An exposed phenylalanine, set on a helix between acidic residues, marked the binding site on a DUF2750 domain-containing protein from Ferrimonas. The binder was an antibody Fv. All structures and binding effects here are model predictions, so experiments might find otherwise.

Target (possibly one domain of the protein): MINMNTVSDTVKRFVDATFEGRGFWGLTKGDEWVICDSAQFENADVLPLWSSESAAREHCVEEWEEYEVAMIPLEDFFEIWLNELNQDGVLIGCDWQLSLDGEEIDAMELAKLYQA

Starting Fv: VH: DVQLQESGPSLVKPSQTLSLTCSVTGDSISSGYWSWIRKFPGNRLEYMGYVNDDDDTYYNPSLKSRISITRDTSKNQYYLDLNSVTTEDTATYYCANLLYDYWGQGTLVTVSA VL: DIVLTQSPATLSVTPGNSVSLSCRASQSVRISIHWYQQKSHESPRLLIKFAKYLQSGIPSRFSGSGSGTDFTLSINSVETEDFGMYFCQQYYDRTRTFGGGTKLEIK

The two are predicted to dock like this:
Amino acid sequence: MINMNTVSDTVKRFVDATFEGRGFWGLTKGDEWVICDSAQFENADVLPLWSSESAAREHCVEEWEEYEVAMIPLEDFFEIWLNELNQDGVLIGCDWQLSLDGEEIDAMELAKLYQA
Amino acid sequence: DVQLQESGPSLVKPSQTLSLTCSVTGDSISSGYWSWIRKFPGNRLEYMGYVNDDDDTYYNPSLKSRISITRDTSKNQYYLDLNSVTTEDTATYYCANLLYDYWGQGTLVTVSA
Amino acid sequence: DIVLTQSPATLSVTPGNSVSLSCRASQSVRISIHWYQQKSHESPRLLIKFAKYLQSGIPSRFSGSGSGTDFTLSINSVETEDFGMYFCQQYYDRTRTFGGGTKLEIK
């Protein structure tokens, strides 16, 4: 059983909003998704995702101005993305602000928060 | 442990407003999506809607403009108002948070002359 | 609106036997079907999210399958505490429609 009291308020709100909205928003150019280096772990990648289209669109600036906002349906996350992200050790960035500092969480740990 | 408890009248007359309160303990309603669901005689369930942490609401179109869901974070309570009830609104009403499978015990409301 | 049709309406079973309960959606809901159990005078209890993901604390004799429009809840070796109502719910759109339910009763 996952104890929601051990996750940050940012992660809690991210989970609530993506569950209700049935998906995540990320930045793409063609088939290429934005990936960042982890601030916490050396040699780890982070897939930054947002709980709203508008939040993600605020990040289509500067080096990411050519990117478009794309939705990952929650169903696709569980059926397709989770296994790949886990196999590759890619973390999820949760509703990062423009400073690009923010919460990172293991994809399998994030997935457990929806199954509580 | 999180607990949800419905309270309000068990009998309401046609054309009146049905008003229910959900009291939440063990978790704060300042975040999340807080719902009302009802169960009609004959075991049919209907999702009625939610209020969330920005006071945004969703209301099932089947209830049209008759429904209002609001909250009071200082009391850790949220509310259902259903206007202009008829006998067809007789049901057991549940407050719930579906993501976490939190449910109240349900309260039967009978609409009768 | 998405309509969920559950069948059969009533299913009689002797404890120890296995059963399958059907839920059919009027349009594709992909994997966004949740299953609930509700016993007399109790609140609903979530069994399965997203067609097949068993919730914490639910016995492994429960399982779910399906995608698109046809979904099944299976109970292997039914126990006496399993009798009651079973509902599917779509989580594909905000209307969150429930099926009409299947009553599981002792034969």
């Amino acid at each position: 059983m996952i104890n929601m009291n051990t996750v940050s308020d940012t992660v809690k709100r991210f989970v609530d909003a993506t569950f209700e909205g049935r998906g995540f928003w990320g930045l793409t150019k063609g088939d290429e998704w934005v990936i960042c280096d982890s601030a916490q772990f050396e040699n780890a990648d982070v897939l930054p995702l947002w709980s709203s289209e508008s939040a993600a669109r605020e990040h289509c600036v500067e080096e990411w101005e050519e990117y478009e906002v794309a939705m990952i349906p929650l169903e696709d996350f569980f059926e397709i993305w989770l296994n790949e992200l886990n196999q590759d050790g890619v973390l999820i960035g949760c509703d990062w602000q423009l400073s690009l500092d923010g919460e990172e969480i293991d994809a399998m740990e994030l997935a457990k928060l929806y199954q509580a | 442990d999180v607990q949800l408890q419905e309270s309000g009248p068990s009998l309401v007359k046609p054309s009146q407003t049905l008003s229910l309160t959900c009291s939440v303990t063990g978790d704060s309603i300042s975040s999340g999506y807080w719902s009302w669901i009802r169960k009609f005689p004959g075991n049919r369930l209907e999702y009625m809607g939610y209020v969330n942490d920005d006071d945004d609401t969703y209301y099932n179109p089947s209830l049209k403009s008759r429904i209002s869901i609001t909250r009071d974070t200082s009391k850790n309570q949220y509310y259902l108002d259903l206007n202009s009830v008829t006998t067809e609104d007789t049901a057991t009403y549940y407050c719930a948070n579906l993501l976490y499978d939190y449910w109240g015990q349900g309260t039967l409301v009978t609409v009768s002359a | 609106d998405i309509v969920l049709t559950q069948s059969p309406a009533t299913l009689s079973v002797t404890p120890g036997n296995s059963v399958s309960l059907s839920c059919r959606a009027s349009q594709s809901v992909r994997i966004s079907i949740h299953w609930y159990q509700q016993k007399s005078h109790e609140s609903p209890r979530l069994l399965i999210k997203f067609a097949k993901y068993l919730q914490s604390g639910i016995p492994s004799r429960f399982s779910g399958s399906g995608s698109g429009t046809d979904f099944t809840l299976s109970i292997n070796s039914v126990e006496t505490e399993d009798f009651g109502m079973y509902f599917c719910q779509q989580y594909y759109d905000r209307t969150r429609t429930f099926g009409g339910g299947t009553k599981l009763e002792i034969k």

Numbering is sequential along each chain. Antibody residues are labelled heavy or light, and all others belong to the target. Each trial was compared with the parent, the best design up to that point.

## Trial 1: CDR-H3 and CDR-L3

Heavy L99Y replaced a leucine lying against target D16, F19 and Y114, and light Y92K replaced a tyrosine whose backbone hydrogen-bonded to R22. The pair was predicted to impair binding, and the starting design remained the parent. The variant could not be placed reliably on the target. Tyrosine may have been too bulky beside F19, though the lysine could also have been responsible.

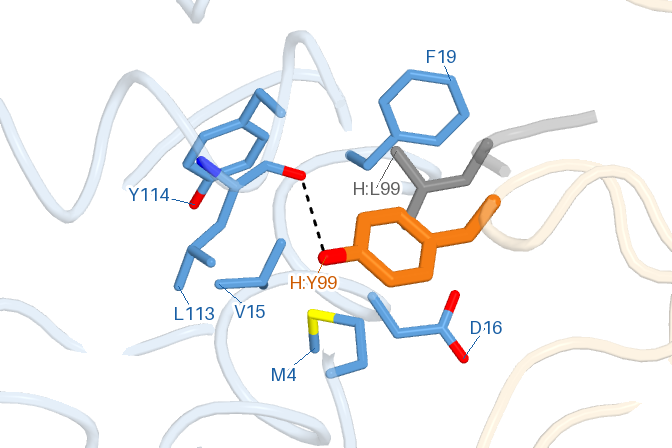
Heavy L99Y near target D16, F19 and Y114, with the old side chain gray, the new one orange and target residues blue. In every panel, a dashed line is a polar contact in that particular model; the text counts only contacts that most of the models share.

## Trial 2: CDR-H3 and CDR-L2

Heavy L99I changed the same leucine, while light Y53F removed the hydroxyl from a ring resting on target F78 and Q115. Predicted binding was weaker. With no dependable pose, the effects of the branched isoleucine and the missing hydroxyl could not be separated.

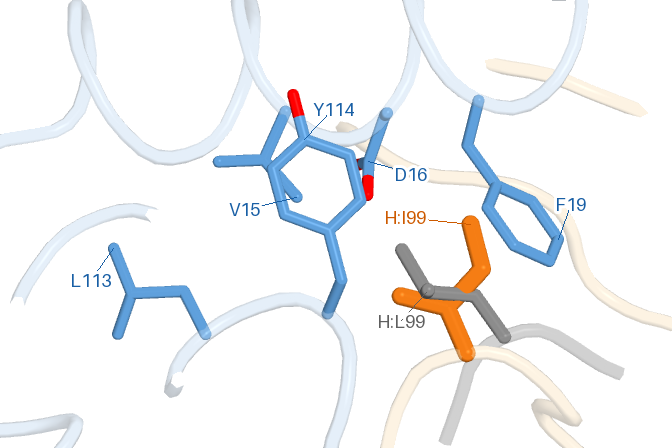
Heavy L99I with target V15, D16, F19 and Y114.

## Trial 3: CDR-H3 and CDR-L1

Heavy L99I came again, now with light V29L at a valine that only grazed target E75. This combination was also predicted to impair binding, and its pose was uncertain. The recurrence of L99I suggested that leucine's shape mattered near F19, since isoleucine is equally hydrophobic but branches closer to the backbone. It was never tested alone, however.

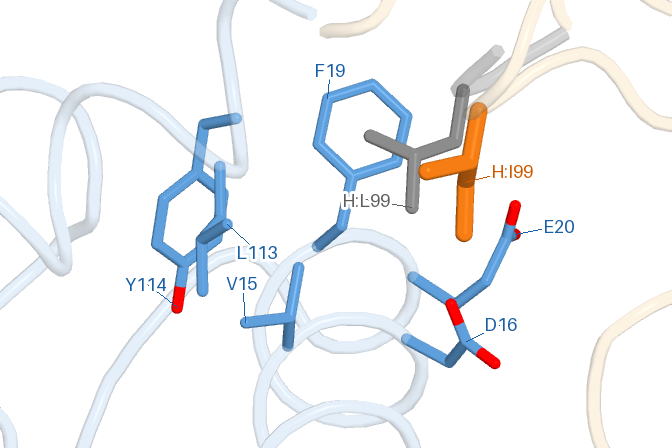
Heavy L99I beside target D16, F19, L113 and Y114.

## Trial 4: CDR-L1 and CDR-L3

Light R30Q neutralized an arginine that packed on target E75 and formed salt bridges with D76 and E79. Light Y92L altered the residue whose backbone bonded to R22. Predicted binding came out weaker, and no trustworthy pose emerged. Losing a positive charge opposite an acidic patch was a plausible cause, because glutamine cannot form salt bridges.

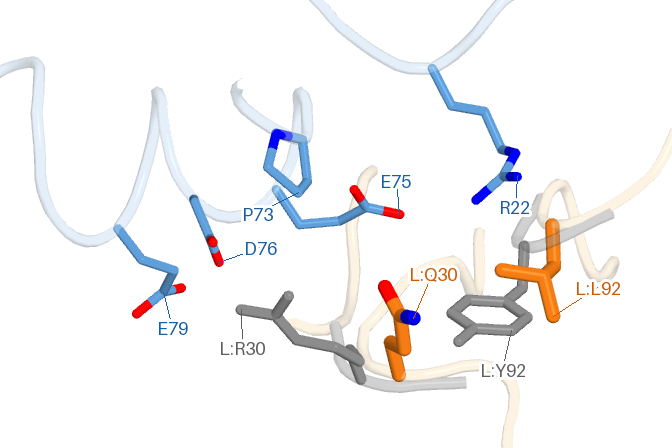
Light R30Q and Y92L with target R22, E75, D76 and E79.

## Trial 5: CDR-H2 and CDR-L3

Heavy D53E lengthened an aspartate that scarcely reached target R13, and light Y91D replaced a ring packed on F19. Predicted binding was much stronger, and this variant became the parent.

Heavy E53 packed on R13 and formed a salt bridge with it, despite coming near the like charge of D16. Light D91 made a salt bridge, a backbone hydrogen bond and packing contact with R22. Light Y92 gave up its bond to R22 and settled against E75, while light H34 and F50 lost contact with F19. Pairing acids with the target's arginines apparently outweighed the lost aromatic packing, although each substitution's share was unknown.

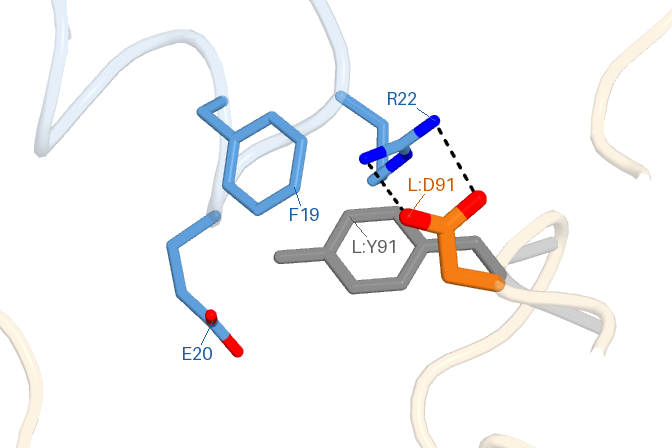
Light Y91D with target F19, E20 and R22.

## Trial 6: CDR-L1 and CDR-L2

Light S32H replaced a serine hydrogen-bonded to target E75, and light Y53S shortened the tyrosine lying on Q115. Together they were predicted to impair binding severely, with no reliable pose. Histidine may have crowded a space suited to serine, and the loss of the tyrosine ring may have left Q115 uncovered.

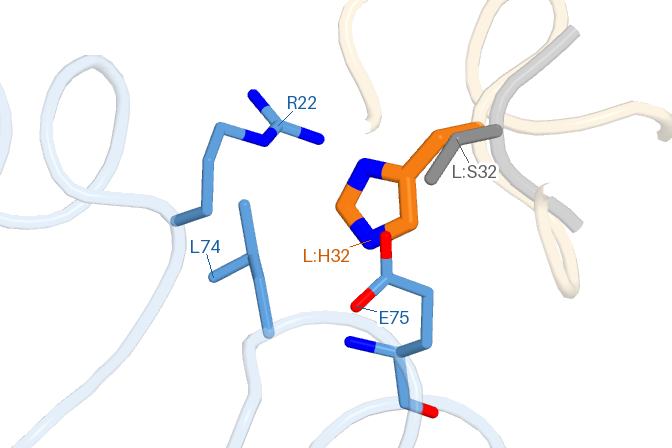
Light S32H, laid onto the parent's pose, near target R22, L74 and E75.

## Trial 7: CDR-H1

Heavy S30D changed a serine in marginal contact with target R13. Heavy Y33F removed the hydroxyl from a ring lying across D16, A17 and E20. Predicted binding was essentially unchanged, so the parent stayed.

Heavy D30 found no lasting partner, and heavy F33 packed on F19 and E20. Heavy S31 gained a hydrogen bond to D16, and heavy Y50 and N52 bonded to E20, but light R96 lost its salt bridge there. The gains and losses seemed to cancel.

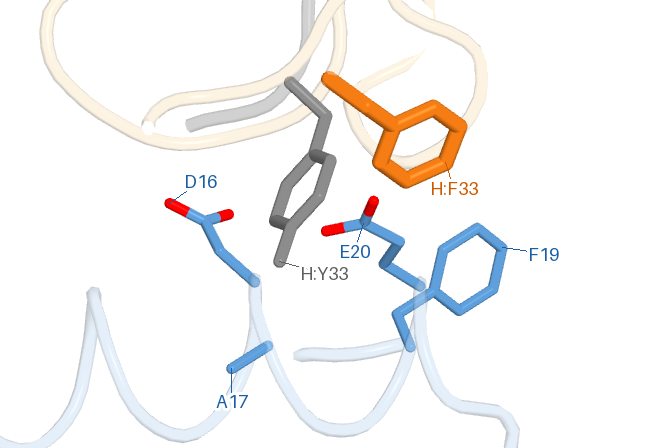
Heavy Y33F with target D16, A17, F19 and E20.

## Trial 8: CDR-H3 and CDR-L1

Heavy D101R reversed the charge of a residue with no steady target contact, and light I31H replaced an isoleucine packed on target E75 and E79. Predicted binding was far weaker, and the complex could not be modelled with confidence. A polar ring may have fitted poorly at light 31, or the arginine may have disturbed CDR-H3.

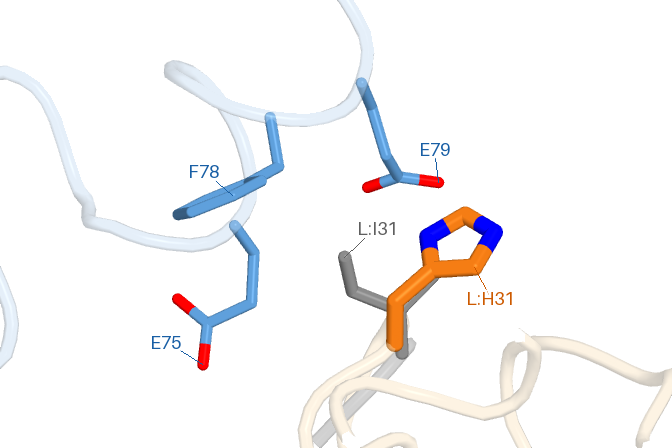
Light I31H, overlaid on the parent's pose, with target E75, F78 and E79.

## Trial 9: CDR-H1

Heavy G32L added a side chain where glycine brushed target D16, and heavy Y33D replaced the ring over D16, A17 and E20. The pair was predicted to impair binding greatly. No pose was dependable, but an aspartate facing D16 and E20 would probably be repelled, and leucine may have strained the loop.

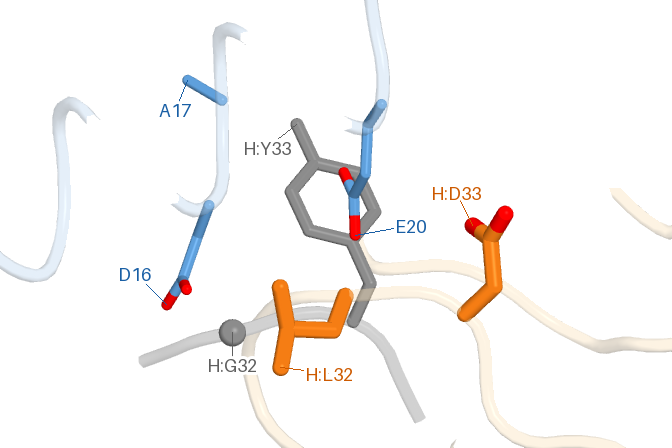
Heavy G32L and Y33D opposite target D16, A17 and E20.

## Trial 10: CDR-L1 and CDR-L2

Light R30Y removed the arginine bridging target D76 and E79, and light Y53T replaced the ring on Q115. Predicted binding was much weaker, again without a settled pose. Both positions had featured in earlier setbacks, so the lost charge, the lost ring or both may have mattered.

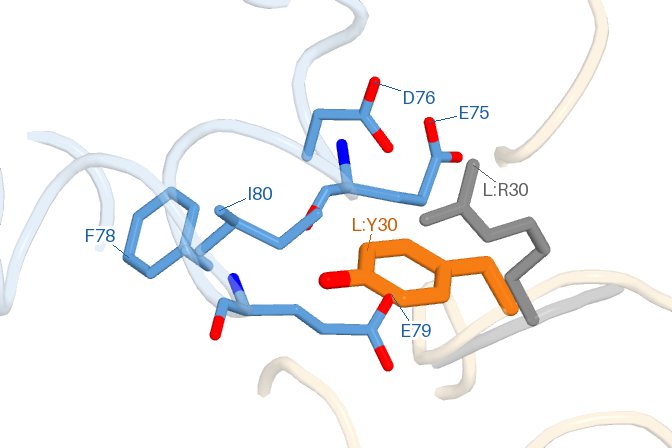
Light R30Y, placed on the parent's pose, near target E75, D76 and E79.

## Trial 11: CDR-H3 and CDR-L3

Heavy Y100R replaced a tyrosine that packed on target M4 and hydrogen-bonded to D16. Light T95P changed a residue without steady target contact. The substitutions were predicted to improve binding greatly, and both passed into the new parent.

Heavy R100 formed a salt bridge with D16, at the cost of approaching the positive K12. Light P95 stayed clear of the target, but neighboring light R94 gained a salt bridge with E20. Better charge pairing along this helix was the likely benefit, perhaps helped by proline stiffening CDR-L3.

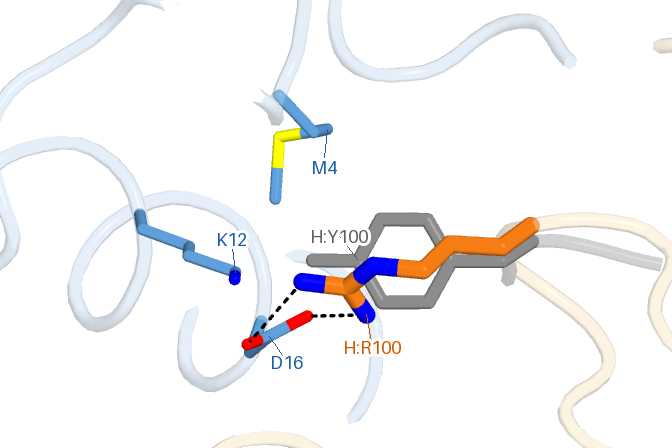
Heavy Y100R with target M4, K12 and D16.

## Trial 12: CDR-L1 and CDR-L2

Light I31A trimmed the isoleucine on target E75 and E79, and light F50M replaced a ring packed on L74 and F78. Predicted binding was far weaker than the parent's.

Both new side chains packed only on E75. Light R30 lost its salt bridge with E79, and light K49 and Y92 lost their packing on F19 and E75, respectively. Uncovering the hydrophobic L74 and F78 probably cost more than a new backbone bond from heavy G32 to D16 could repay.

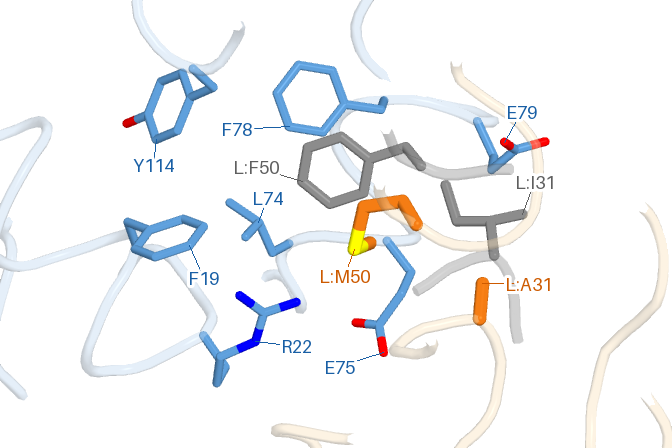
Light I31A and F50M with target L74, E75, F78 and E79.

## Trial 13: CDR-H1 and CDR-L1

Heavy D27W removed a salt bridge with target K12, and light S32L replaced a serine then hydrogen-bonded to R22 and E75. The changes were predicted to impair binding.

Heavy W27 packed on M4 and light L32 on E75. Light R30 gained a salt bridge with E75, but light D91 lost its bridge with R22. Hydrophobic contact seemed a poor exchange for polar bonds on this charged surface.

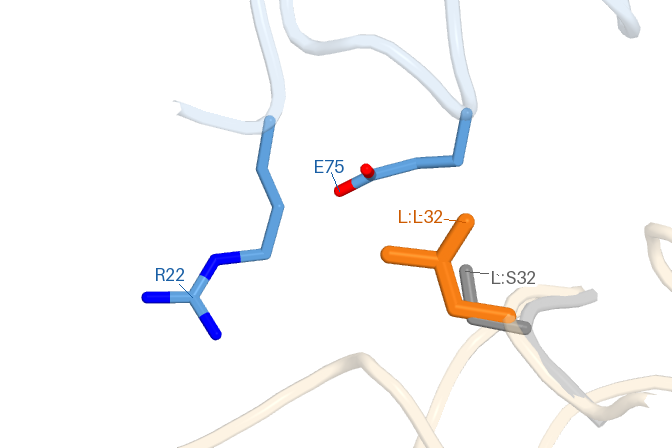
Light S32L with target R22 and E75.

## Trial 14: CDR-L2

Light L54V and S56T changed residues that only skimmed target Q115 and A116, respectively. Predicted binding stayed about the same, and neither was kept. Light V54 made no steady contact and light T56 still grazed A116, as might be expected of conservative changes at the rim.

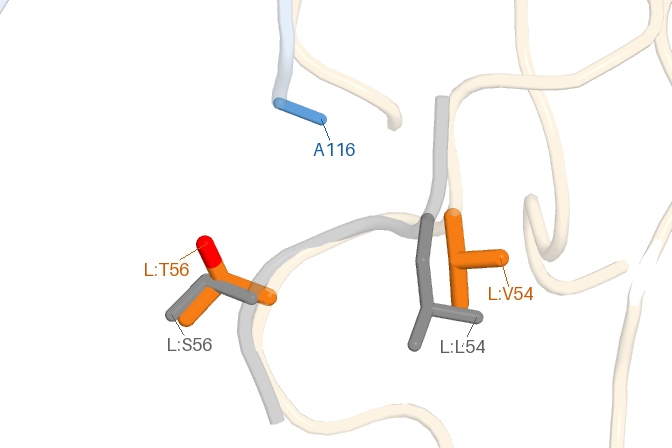
Light L54V and S56T near target A116.

## Trial 15: CDR-H1 and CDR-H3

Heavy Y33G removed the ring over target D16, A17 and E20, and heavy D101N neutralized an aspartate in faint contact with A116. Predicted binding was stronger, making this the parent.

Heavy G33 only brushed E20, and heavy N101 had no steady contact. Heavy S31 now packed on R13 and hydrogen-bonded to D16, and heavy E53 no longer sat close to D16. Light I31 shifted from E75 to F78, while heavy L99 left Y114. Glycine may have let CDR-H1 settle against the helix, and removing an acid may have suited this acidic target. Neither effect was isolated.

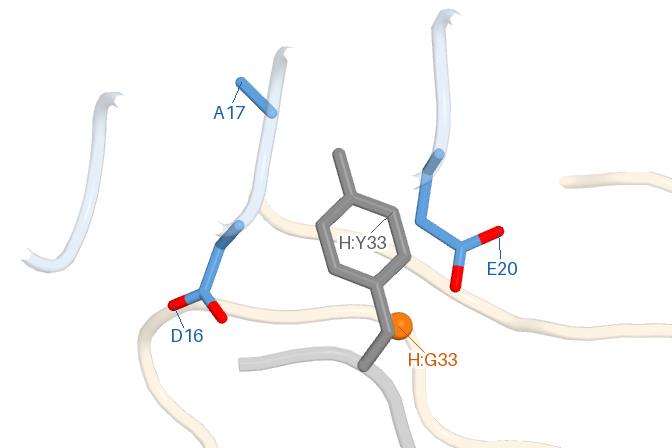
Heavy Y33G with target D16, A17 and E20.

## Trial 16: CDR-L1 and CDR-L2

Light R30K replaced the arginine bridging target D76 and E79, and light Q55N shortened a glutamine hydrogen-bonded to the Q115 backbone. The pair was predicted to impair binding.

Light K30 kept E75 and D76 but missed E79. Light N55 lost steady contact, and framework residue light K49 lost its bond to the Y114 backbone. The shorter amide probably loosened the hold on the target's C-terminal end.

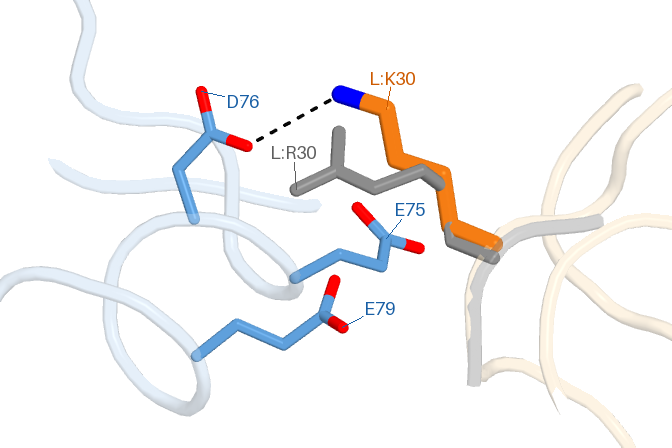
Light R30K with target E75, D76 and E79.

## Trial 17: CDR-L1 and CDR-L3

Light R30K returned with light R96V, which removed an arginine that bridged to target E20 but lay near the positive R22. Predicted binding was comparable to the parent's, and the parent was retained.

Light K30 again missed E79, and light V96 made no steady contact. Heavy Y50 and N52 gained hydrogen bonds to E20, perhaps compensating along with the relief of repulsion at R22. Lysine therefore looked tolerable at light 30, pointing tentatively to Q55N in the previous trial.

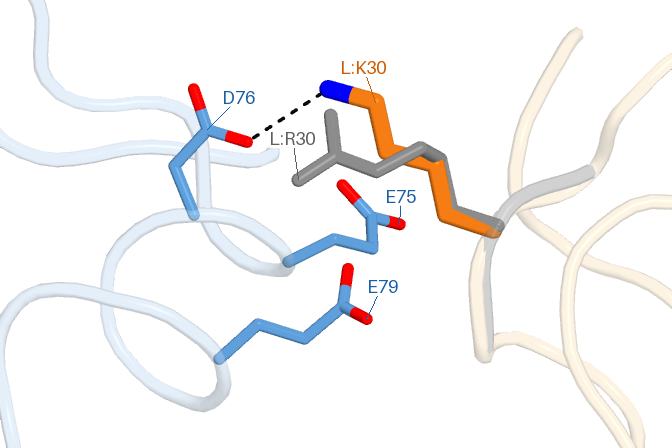
Light R30K opposite target E75, D76 and E79.

## Trial 18: CDR-L1 and CDR-L3

Light I31W enlarged the isoleucine on target F78 and E79, and light R94K replaced an arginine bonded to the E20 backbone. Predicted binding was much weaker.

Light K94 preserved that bond. Light W31 packed on E75 and F78, while light F50 lost F78, suggesting that the bulky indole had displaced it. Histidine, alanine and tryptophan at light 31 had all accompanied large predicted losses, though always with a second substitution.

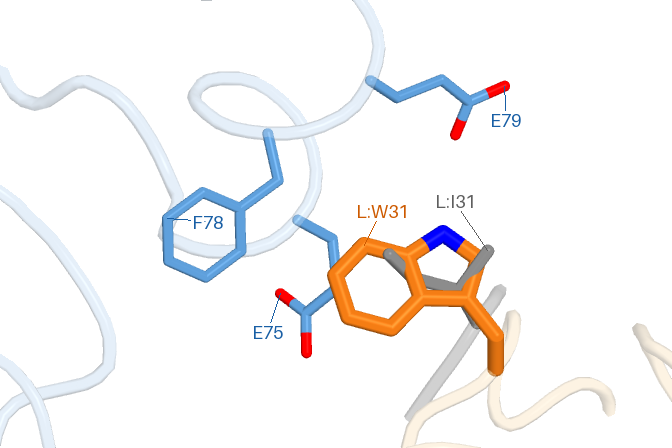
Light I31W with target E75, F78 and E79.

## The best design

The trial 15 variant was best overall, with a confidently modelled interface and far stronger predicted binding than the start. It carried heavy Y33G, D53E, Y100R and D101N, and light Y91D and T95P.

Final Fv: VH: DVQLQESGPSLVKPSQTLSLTCSVTGDSISSGGWSWIRKFPGNRLEYMGYVNEDDDTYYNPSLKSRISITRDTSKNQYYLDLNSVTTEDTATYYCANLLRNYWGQGTLVTVSA VL: DIVLTQSPATLSVTPGNSVSLSCRASQSVRISIHWYQQKSHESPRLLIKFAKYLQSGIPSRFSGSGSGTDFTLSINSVETEDFGMYFCQQDYDRPRTFGGGTKLEIK

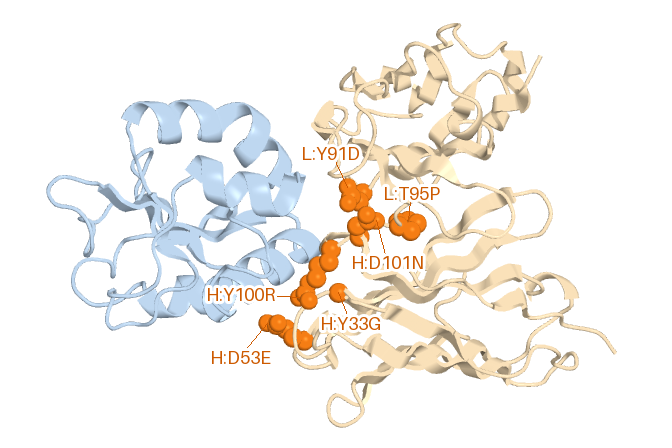
The final complex, with the target pale blue, the binder pale orange and side chains that differ from the start as orange spheres.

## What the target wanted

The predictions favored charges matched to their local partners: arginine at heavy 100 for target D16, a positive side chain at light 30 for the D76 and E79 patch, and acids at heavy 27 for K12 and light 91 for R22. Heavy E53 arrived with a large predicted gain, but its salt bridge to R13 was absent from the final model.

They also favored closely fitting hydrophobic groups: leucine at heavy 99 against V15 and F19, isoleucine at light 31 against F78, and phenylalanine at light 50 over L74, F78 and Y114. A small hydrogen-bonding serine suited light 32 beside E75, while light K49, Y53 and Q55 held the target's C-terminal end. Heavy 33 did not need a ring.

The predictions argued against an acid at heavy 33, a neutral residue at light 30, bulk at light 32, a shorter side chain at light 53 or 55, and reshaping heavy 99, light 31 or light 50. Because substitutions always came in pairs, each of these preferences remained an inference.